The nanobody in this story covered a patch of loops and short strands on a C-type lectin domain-containing protein from Pancrustacea, a surface where aromatic rings lay among charged side chains. Every structure and effect described here came from a prediction model, and real binding may differ.

The target sequence was: MRTLAALVLLTAYHASPGKTECGNCVDESLPELNKYSMPIFKFKEKKYYLGIFFKANWFRASQYCRYHGMHLASISSQEENDKLEETIRNYGYSYEHFWVSGTDLAEEGQFFWMSTGRPITFTNWNVGEPNNFKYENGEEENCLELWDRDGKGLKWNDSACSFETYFVCEATP

The starting nanobody was: EVQLVESGGGVVQPGGSLRLSCVASRITGLRAYSAWYRQTPGNQRDWLATIDRSGKTYYADSVKGRFTVSRDNAKNTVYLQMNSLRPEDTALYYCRDEHRSYWGQGTLVTVSS

The two are predicted to dock like this:
């Protein structure tokens, strides 16, 4: 275990490590968080990390967020969605896809925020979504991503949980 | 991820037409969305057109009515038919298979007299 936080990450001293105690709790197979400028931002009481340094499937992205004391984000209002869109655009990632914690893996058609356990009450799906498209290999679309599909803003799409893309972490309160 | 190769760019006069092709490096069986983008020097990439999993198409206002995206799944190819070209359409054109491709080098379209 090498801790913390901050990454956490890997870092070198900063405890300088071997530096001191729990060292850092970062999986060394993942990018060191403090090696790069961290895209952290806030909306109201919530803090977010924009995971733009590597792509991961929904499970690995969830693992990454949890390992760093966060979780995949939930979105409760249009204003929150707009802040995410603005931030993604300002970093130059407007046409990319971003995992958030929504899923209907527990019961098809019943999306909820896995990270909080709460039902989804605000929605911002692209027109015609979720459609639970079934691929030739039998895989279905059970995970929620953010994507500006048609130039009309950052909206929601259901996608195969095995697909690798960017992601949004949210700090755990 | 799947590599995509764009082709069909070139020099054309205003009012002319070009058809761009985007061929996937291999058949994967997991085709989601395909889209076309373009970029001019010093600017971000602009989205132009998308074709979804069911074949429904979406267009940016700047190209609606002039550009048509289509797909031939048997050939693993996506097309962009560009008609009534204007000097402002001069750009490097990219295709993507949304969850499965890198940005490639693109194909250059130049519209000039």
């Amino acid at each position: 275990m090498r801790t913390l936080a901050a990454l956490v990450l890997l870092t070198a001293y900063h405890a300088s490590p071997g530096k001191t105690e729990c060292g850092n709790c970062v999986d060394e197979s993942l990018p060191e968080l403090n090696k790069y400028s961290m895209p952290i931002f806030k909306f109201k009481e919530k803090k977010y990390y924009l995971g733009i340094f590597f792509k991961a499937n929904w499970f690995r992205a969830s693992q990454y967020c949890r390992y760093h004391g966060m979780h995949l984000a939930s979105i409760s209002s249009q204003e929150e969605n707009d802040k995410l869109e603005e931030t993604i655009r300002n970093y130059g990632y407007s046409y990319e896809h971003f995992w958030v914690s929504g899923t209907d893996l527990a019961e098809e058609g019943q999306f909820f925020w896995m990270s909080t356990g709460r039902p989804i009450t605000f929605t911002n799906w692209n027109v015609g979504e979720p459609n639970n498209f079934k691929y030739e290999n039998g895989e279905e679309e059970n995970c929620l991503e953010l994507w500006d599909r048609d130039g009309k803003g950052l909206k929601w799409n259901d996608s195969a949980c095995s697909f690798e893309t960017y992601f949004v972490c949210e700090a755990t309160p | 991820e799947v590599q995509l190769v764009e082709s069909g760019g070139g020099v054309v006069q205003p009012g002319g037409s070009l058809r761009l092709s985007c061929v996937a490096s291999r058949i994967t069986g997991l085709r989601a969305y395909s889209a076309w983008y373009r970029q001019t020097p010093g600017n971000q990439r602009d989205w132009l057109a998308t074709i979804d999993r069911s074949g429904k198409t979406y267009y940016a206002d700047s190209v609606k009515g002039r550009f048509t995206v289509s797909r031939d799944n048997a050939k693993n190819t996506v097309y962009l038919q560009m008609n009534s070209l204007r000097p402002e359409d001069t750009a490097l054109y990219y295709c993507r298979d949304e969850h499965r491709s890198y940005w490639g080098q693109g194909t250059l379209v130049t519209v000039s007299s």

Residues were numbered sequentially along each chain, without an antibody numbering scheme. Each mutant was compared with the parent sequence, meaning the best design up to that point.

We began with tyrosine 33 to tryptophan in CDR1, plus threonine 50 to valine and arginine 53 to leucine in CDR2. Tyr33 had hydrogen-bonded to target Glu129, Thr50 to the backbone of target Arg149, and Arg53 had formed salt bridges with target Glu129 and Glu141. Predicted binding was weaker. No reliable pose emerged, and although lost polar contacts were a plausible cause, no single mutation could be blamed.

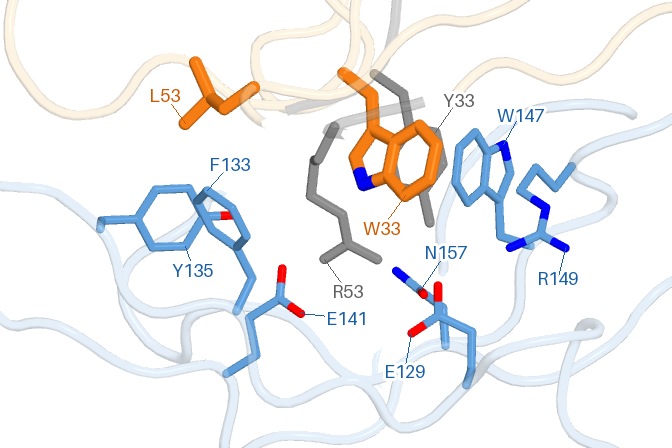
Arginine 53 to leucine and tyrosine 33 to tryptophan near target Glu129, Glu141 and Trp147, with old side chains gray, new ones orange and target residues blue. Only one of the repeated predictions is pictured each time, with dashes for its possible hydrogen bonds; the text follows the consensus of the predictions, so the two can differ.

Next came tyrosine 58 to arginine, in CDR2, where the ring had rested against target Arg149 and Asp150. This was predicted to be advantageous, and the mutant became the parent sequence. Arg58 formed a salt bridge with Asp150, which perhaps outweighed the nearby positive charge of Arg149, though contacts also changed elsewhere.

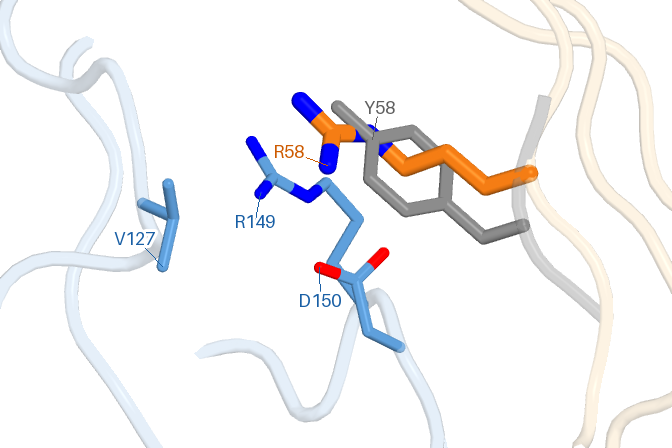
Tyrosine 58 to arginine, beside target Arg149 and Asp150.

Glycine 29 to serine altered a CDR1 residue with no steady target contact. Predicted affinity fell sharply, and the complex could not be placed confidently. Contacts did not explain this; the loop may have needed glycine's backbone freedom.

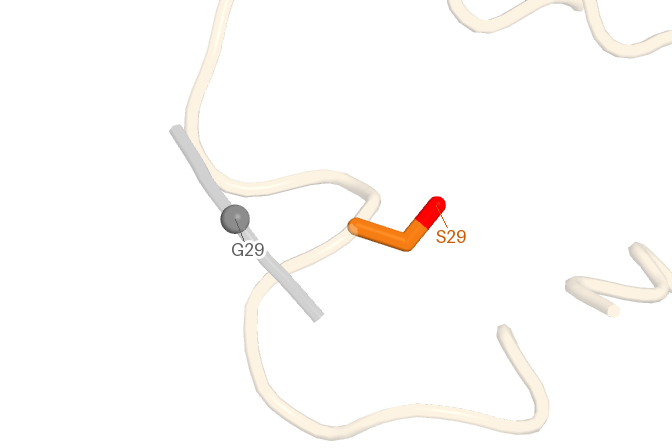
Glycine 29 to serine, laid onto the earlier pose, with no target residue close enough to draw.

Tyrosine 33 to tryptophan was then tested alone, the tyrosine now lying against target Trp147. It was predicted to be very damaging. Trp33 touched target Trp147 and Arg149, but binder Leu30 lost its contacts with target Tyr135 and Phe163, suggesting that the larger ring disturbed CDR1.

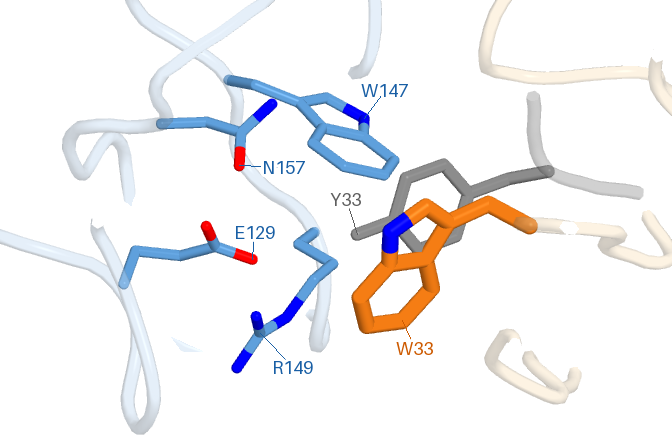
Tyrosine 33 to tryptophan, near target Trp147 and Arg149.

In CDR3, glutamate 98 to methionine replaced a residue that hydrogen-bonded to target His97 and leaned on target Trp147. Predicted binding was far weaker, with no trustworthy pose. Methionine probably could not stand in for the carboxylate as a partner for the histidine.

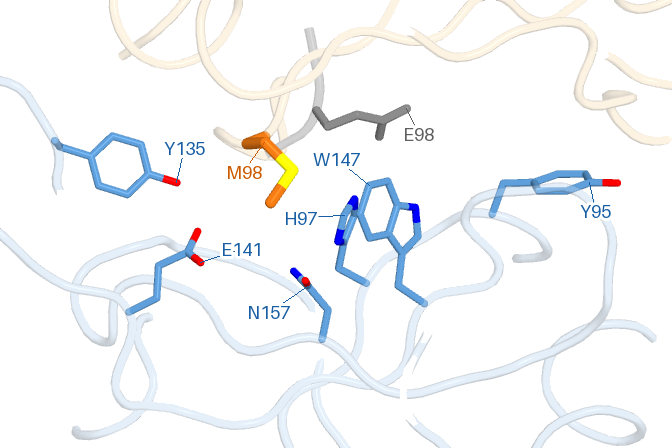
Glutamate 98 to methionine, near target His97 and Trp147.

Another mutant combined leucine 30 to phenylalanine, arginine 53 to leucine and, in CDR3, tyrosine 102 to methionine. Leu30 had touched target Tyr135, Asn137 and Phe163; Arg53 had bonded to target Tyr135 and Glu141; Tyr102 had rested on target Lys55. Predicted affinity was much lower. The pose shifted, Phe30 and Met102 found no steady partners, and Leu53 kept only packing against target Phe133 and Tyr135. Any of these losses could have mattered.

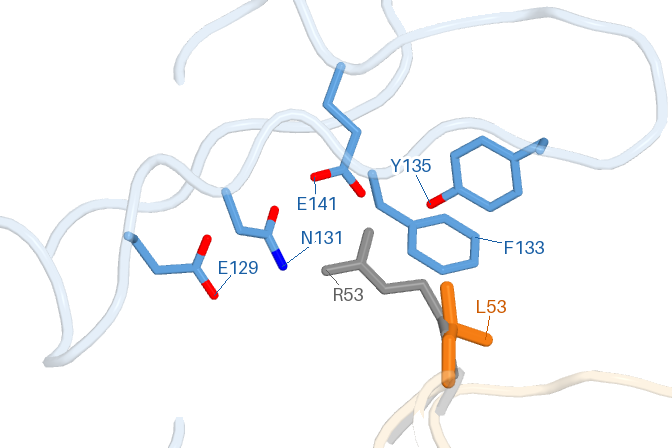
Arginine 53 to leucine, near target Phe133, Tyr135 and Glu141.

Threonine 50 to glutamine lengthened a side chain that only grazed target Arg149. Predicted affinity decreased steeply, and the pose became uncertain. The site may have favored threonine's compact, polar shape.

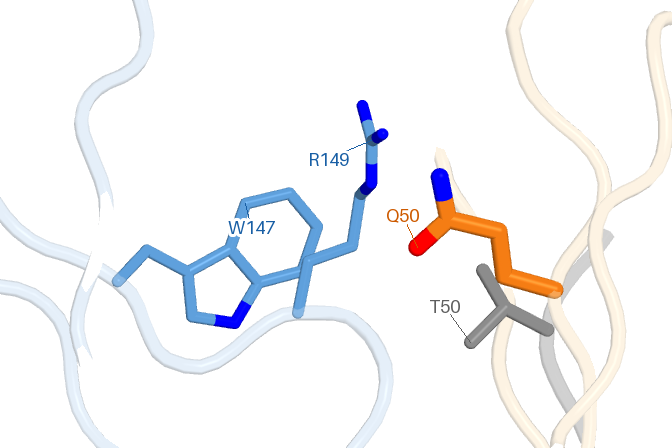
Threonine 50 to glutamine, beside target Trp147 and Arg149.

Histidine 99 to glycine removed a CDR3 ring that hydrogen-bonded to target His97 and Glu145 and touched target Phe163. The mutation was predicted to be tolerated, about level with the parent sequence, which stayed. Gly99 merely brushed Phe163, while binder Tyr33 gained a hydrogen bond to target Arg149. The histidine's bonds were apparently dispensable.

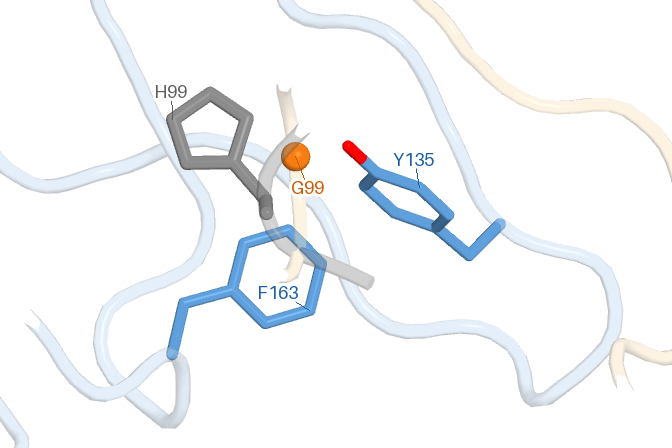
Histidine 99 to glycine near target Tyr135 and Phe163, with the old binder laid onto the new pose.

Then came arginine 53 to tyrosine, arginine 58 to tyrosine and histidine 99 to proline. The old residues had bonded, respectively, to target Tyr135 and Glu141, to Asp150, and to His97 and Glu145. Predicted binding was stronger, and all three were carried forward. In a shifted pose, Tyr53 lay against target Asn131 and Phe133, Tyr58 against target Arg149 and Asp150, and Pro99 against target Phe163. Binder Ala32 also met target Phe133 and Tyr135. Better packing on the aromatic rings may have helped, but credit belonged to the combination.

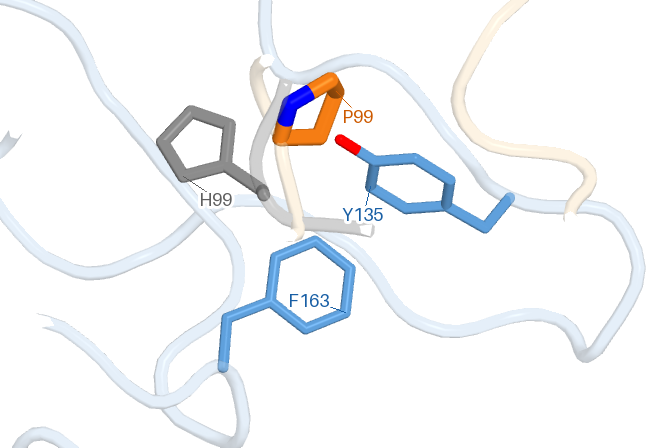
Histidine 99 to proline near target Tyr135 and Phe163, with the old binder laid onto the new pose.

Tyrosine 53 to arginine and tyrosine 58 to phenylalanine changed those same CDR2 contacts, together with serine 101 to aspartate, at a CDR3 position skimming target Lys55. This mutant was predicted to be damaging. Arg53 kept only target Phe133, and Phe58 packed as before. Asp101 formed a salt bridge with Lys55 but approached target Glu96, so repulsion may have offset attraction. Their separate effects remained unknown.

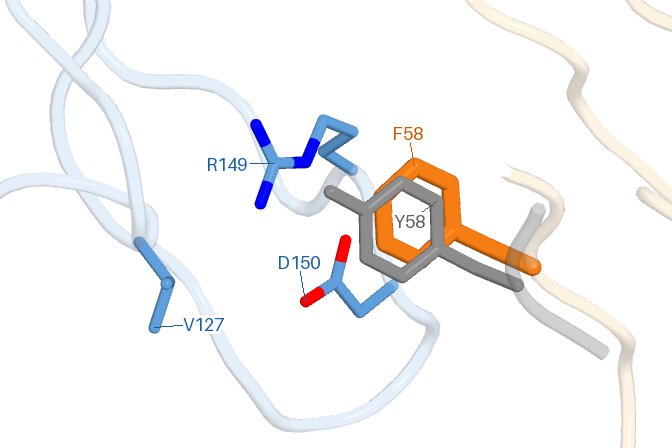
Tyrosine 58 to phenylalanine, beside target Arg149 and Asp150.

Threonine 57 to alanine trimmed a CDR2 residue that had no lasting hold on the target. Predicted affinity increased, giving a new parent sequence. Ala57 made no steady contact either, so the effect was presumably indirect: binder Thr50 now met target Trp147, Tyr58 hydrogen-bonded to target Arg149, and Leu30 reached target Phe133.

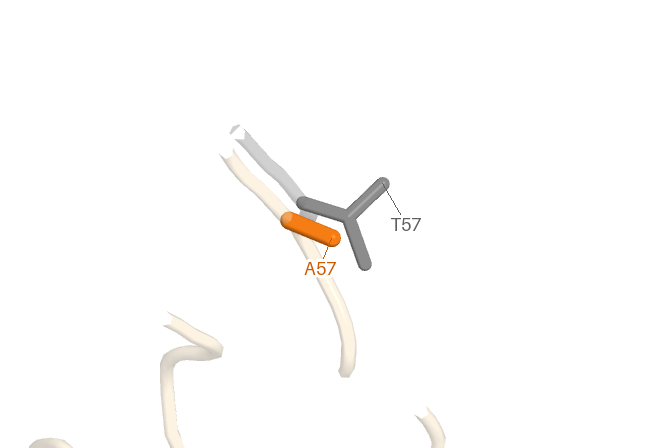
Threonine 57 to alanine, with no target residue close enough to draw.

Arginine 96 to histidine concerned a CDR3 residue that, despite nearby target Lys55, formed a salt bridge with target Glu96 and a hydrogen bond to the backbone of target Tyr95. Predicted binding was much weaker. His96 held no steady contact, probably being too short and too weakly charged to replace arginine.

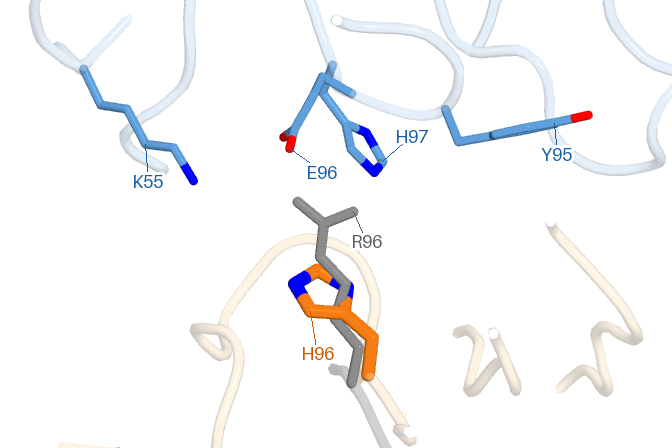
Arginine 96 to histidine, near target Lys55, Tyr95 and Glu96.

Glycine 29 to serine, tyrosine 58 to phenylalanine and arginine 96 to lysine were tried together. Gly29 had skimmed target Glu136, Tyr58 had bonded to target Arg149, and Arg96 to target Tyr95 and Glu96. Predicted affinity was lower. Ser29 gained a backbone hydrogen bond to Glu136, but Phe58 lacked the bonding hydroxyl and Lys96 only grazed target Glu96 and His97. Positive charge alone seemed insufficient to preserve arginine's contacts, though each mutation's share was unresolved.

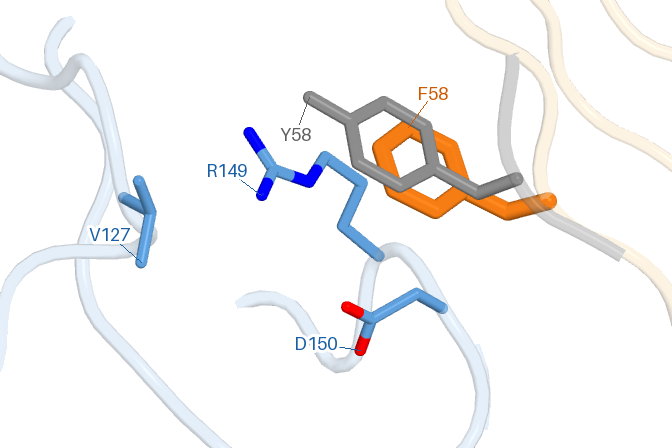
Tyrosine 58 to phenylalanine, near target Val127, Arg149 and Asp150.

Tyrosine 53 to threonine shrank the side chain resting on target Phe133. Predicted affinity decreased. Thr53 still touched that ring, but likely offered it less surface.

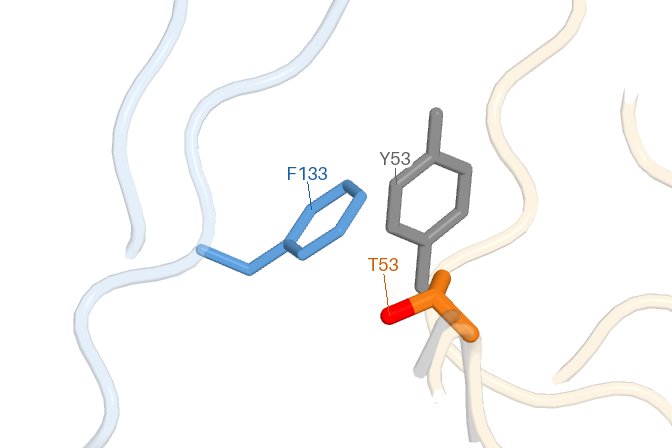
Tyrosine 53 to threonine, beside target Phe133.

Tyrosine 33 to glycine removed hydrogen bonds to target Glu129 and Arg149 and packing against target Trp147. Predicted binding was essentially unchanged, and the parent sequence stayed. Gly33 had no steady contact, but binder Asp52 formed a salt bridge with Arg149 and Tyr53 bonded to the backbone of target Gly128, possibly compensating.

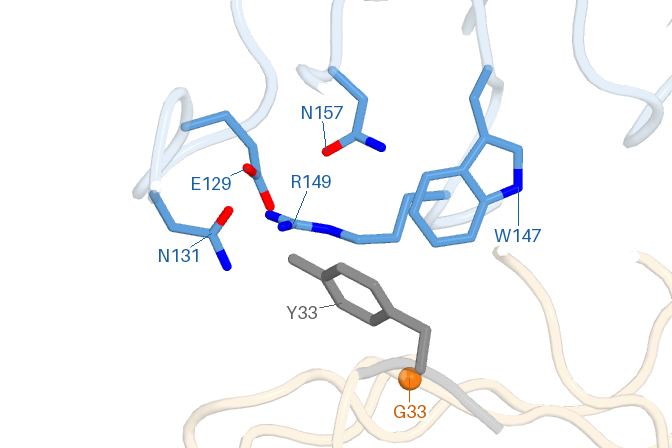
Tyrosine 33 to glycine, near target Glu129, Trp147 and Arg149.

The best design overall carried arginine 53 to tyrosine, threonine 57 to alanine and histidine 99 to proline, with Tyr58 restored. Its modelled interface was confident, and its predicted binding was far stronger than at the start.

Its sequence was: EVQLVESGGGVVQPGGSLRLSCVASRITGLRAYSAWYRQTPGNQRDWLATIDYSGKAYYADSVKGRFTVSRDNAKNTVYLQMNSLRPEDTALYYCRDEPRSYWGQGTLVTVSS

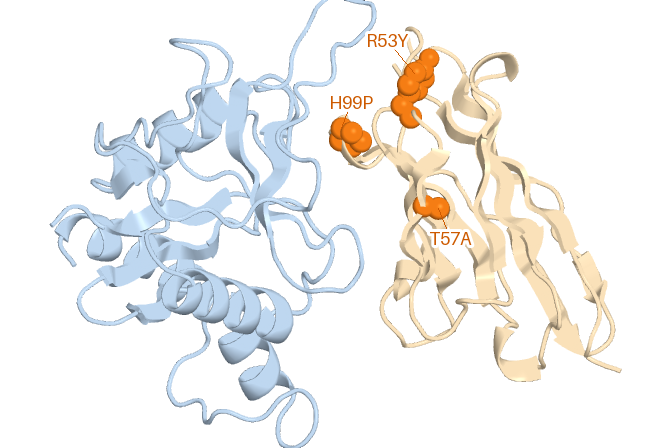
The final complex, with the target pale blue, the binder pale orange and side chains differing from the start as orange spheres.

So what did this target want? The predictions favored two charged CDR3 anchors: Arg96 against target Tyr95 and Glu96, and Glu98 against target His97 and Trp147. They also favored packing on the target's rings, with binder Tyr53, Leu30 and Ala32 on Phe133, Pro99 on Phe163, and framework Tyr37 and Trp47 on Tyr95, though several of these were never tested individually. Facing target Arg149 and Asp150, binder position 58 suited arginine or tyrosine, both able to donate hydrogen bonds. Small residues were preferred at binder positions 29, 50 and 57, namely glycine, threonine and alanine, while position 33 could lose its ring more readily than enlarge it. The predictions argued against extra bulk at 33 or 50, serine at 29, threonine at 53, and giving up either charged anchor.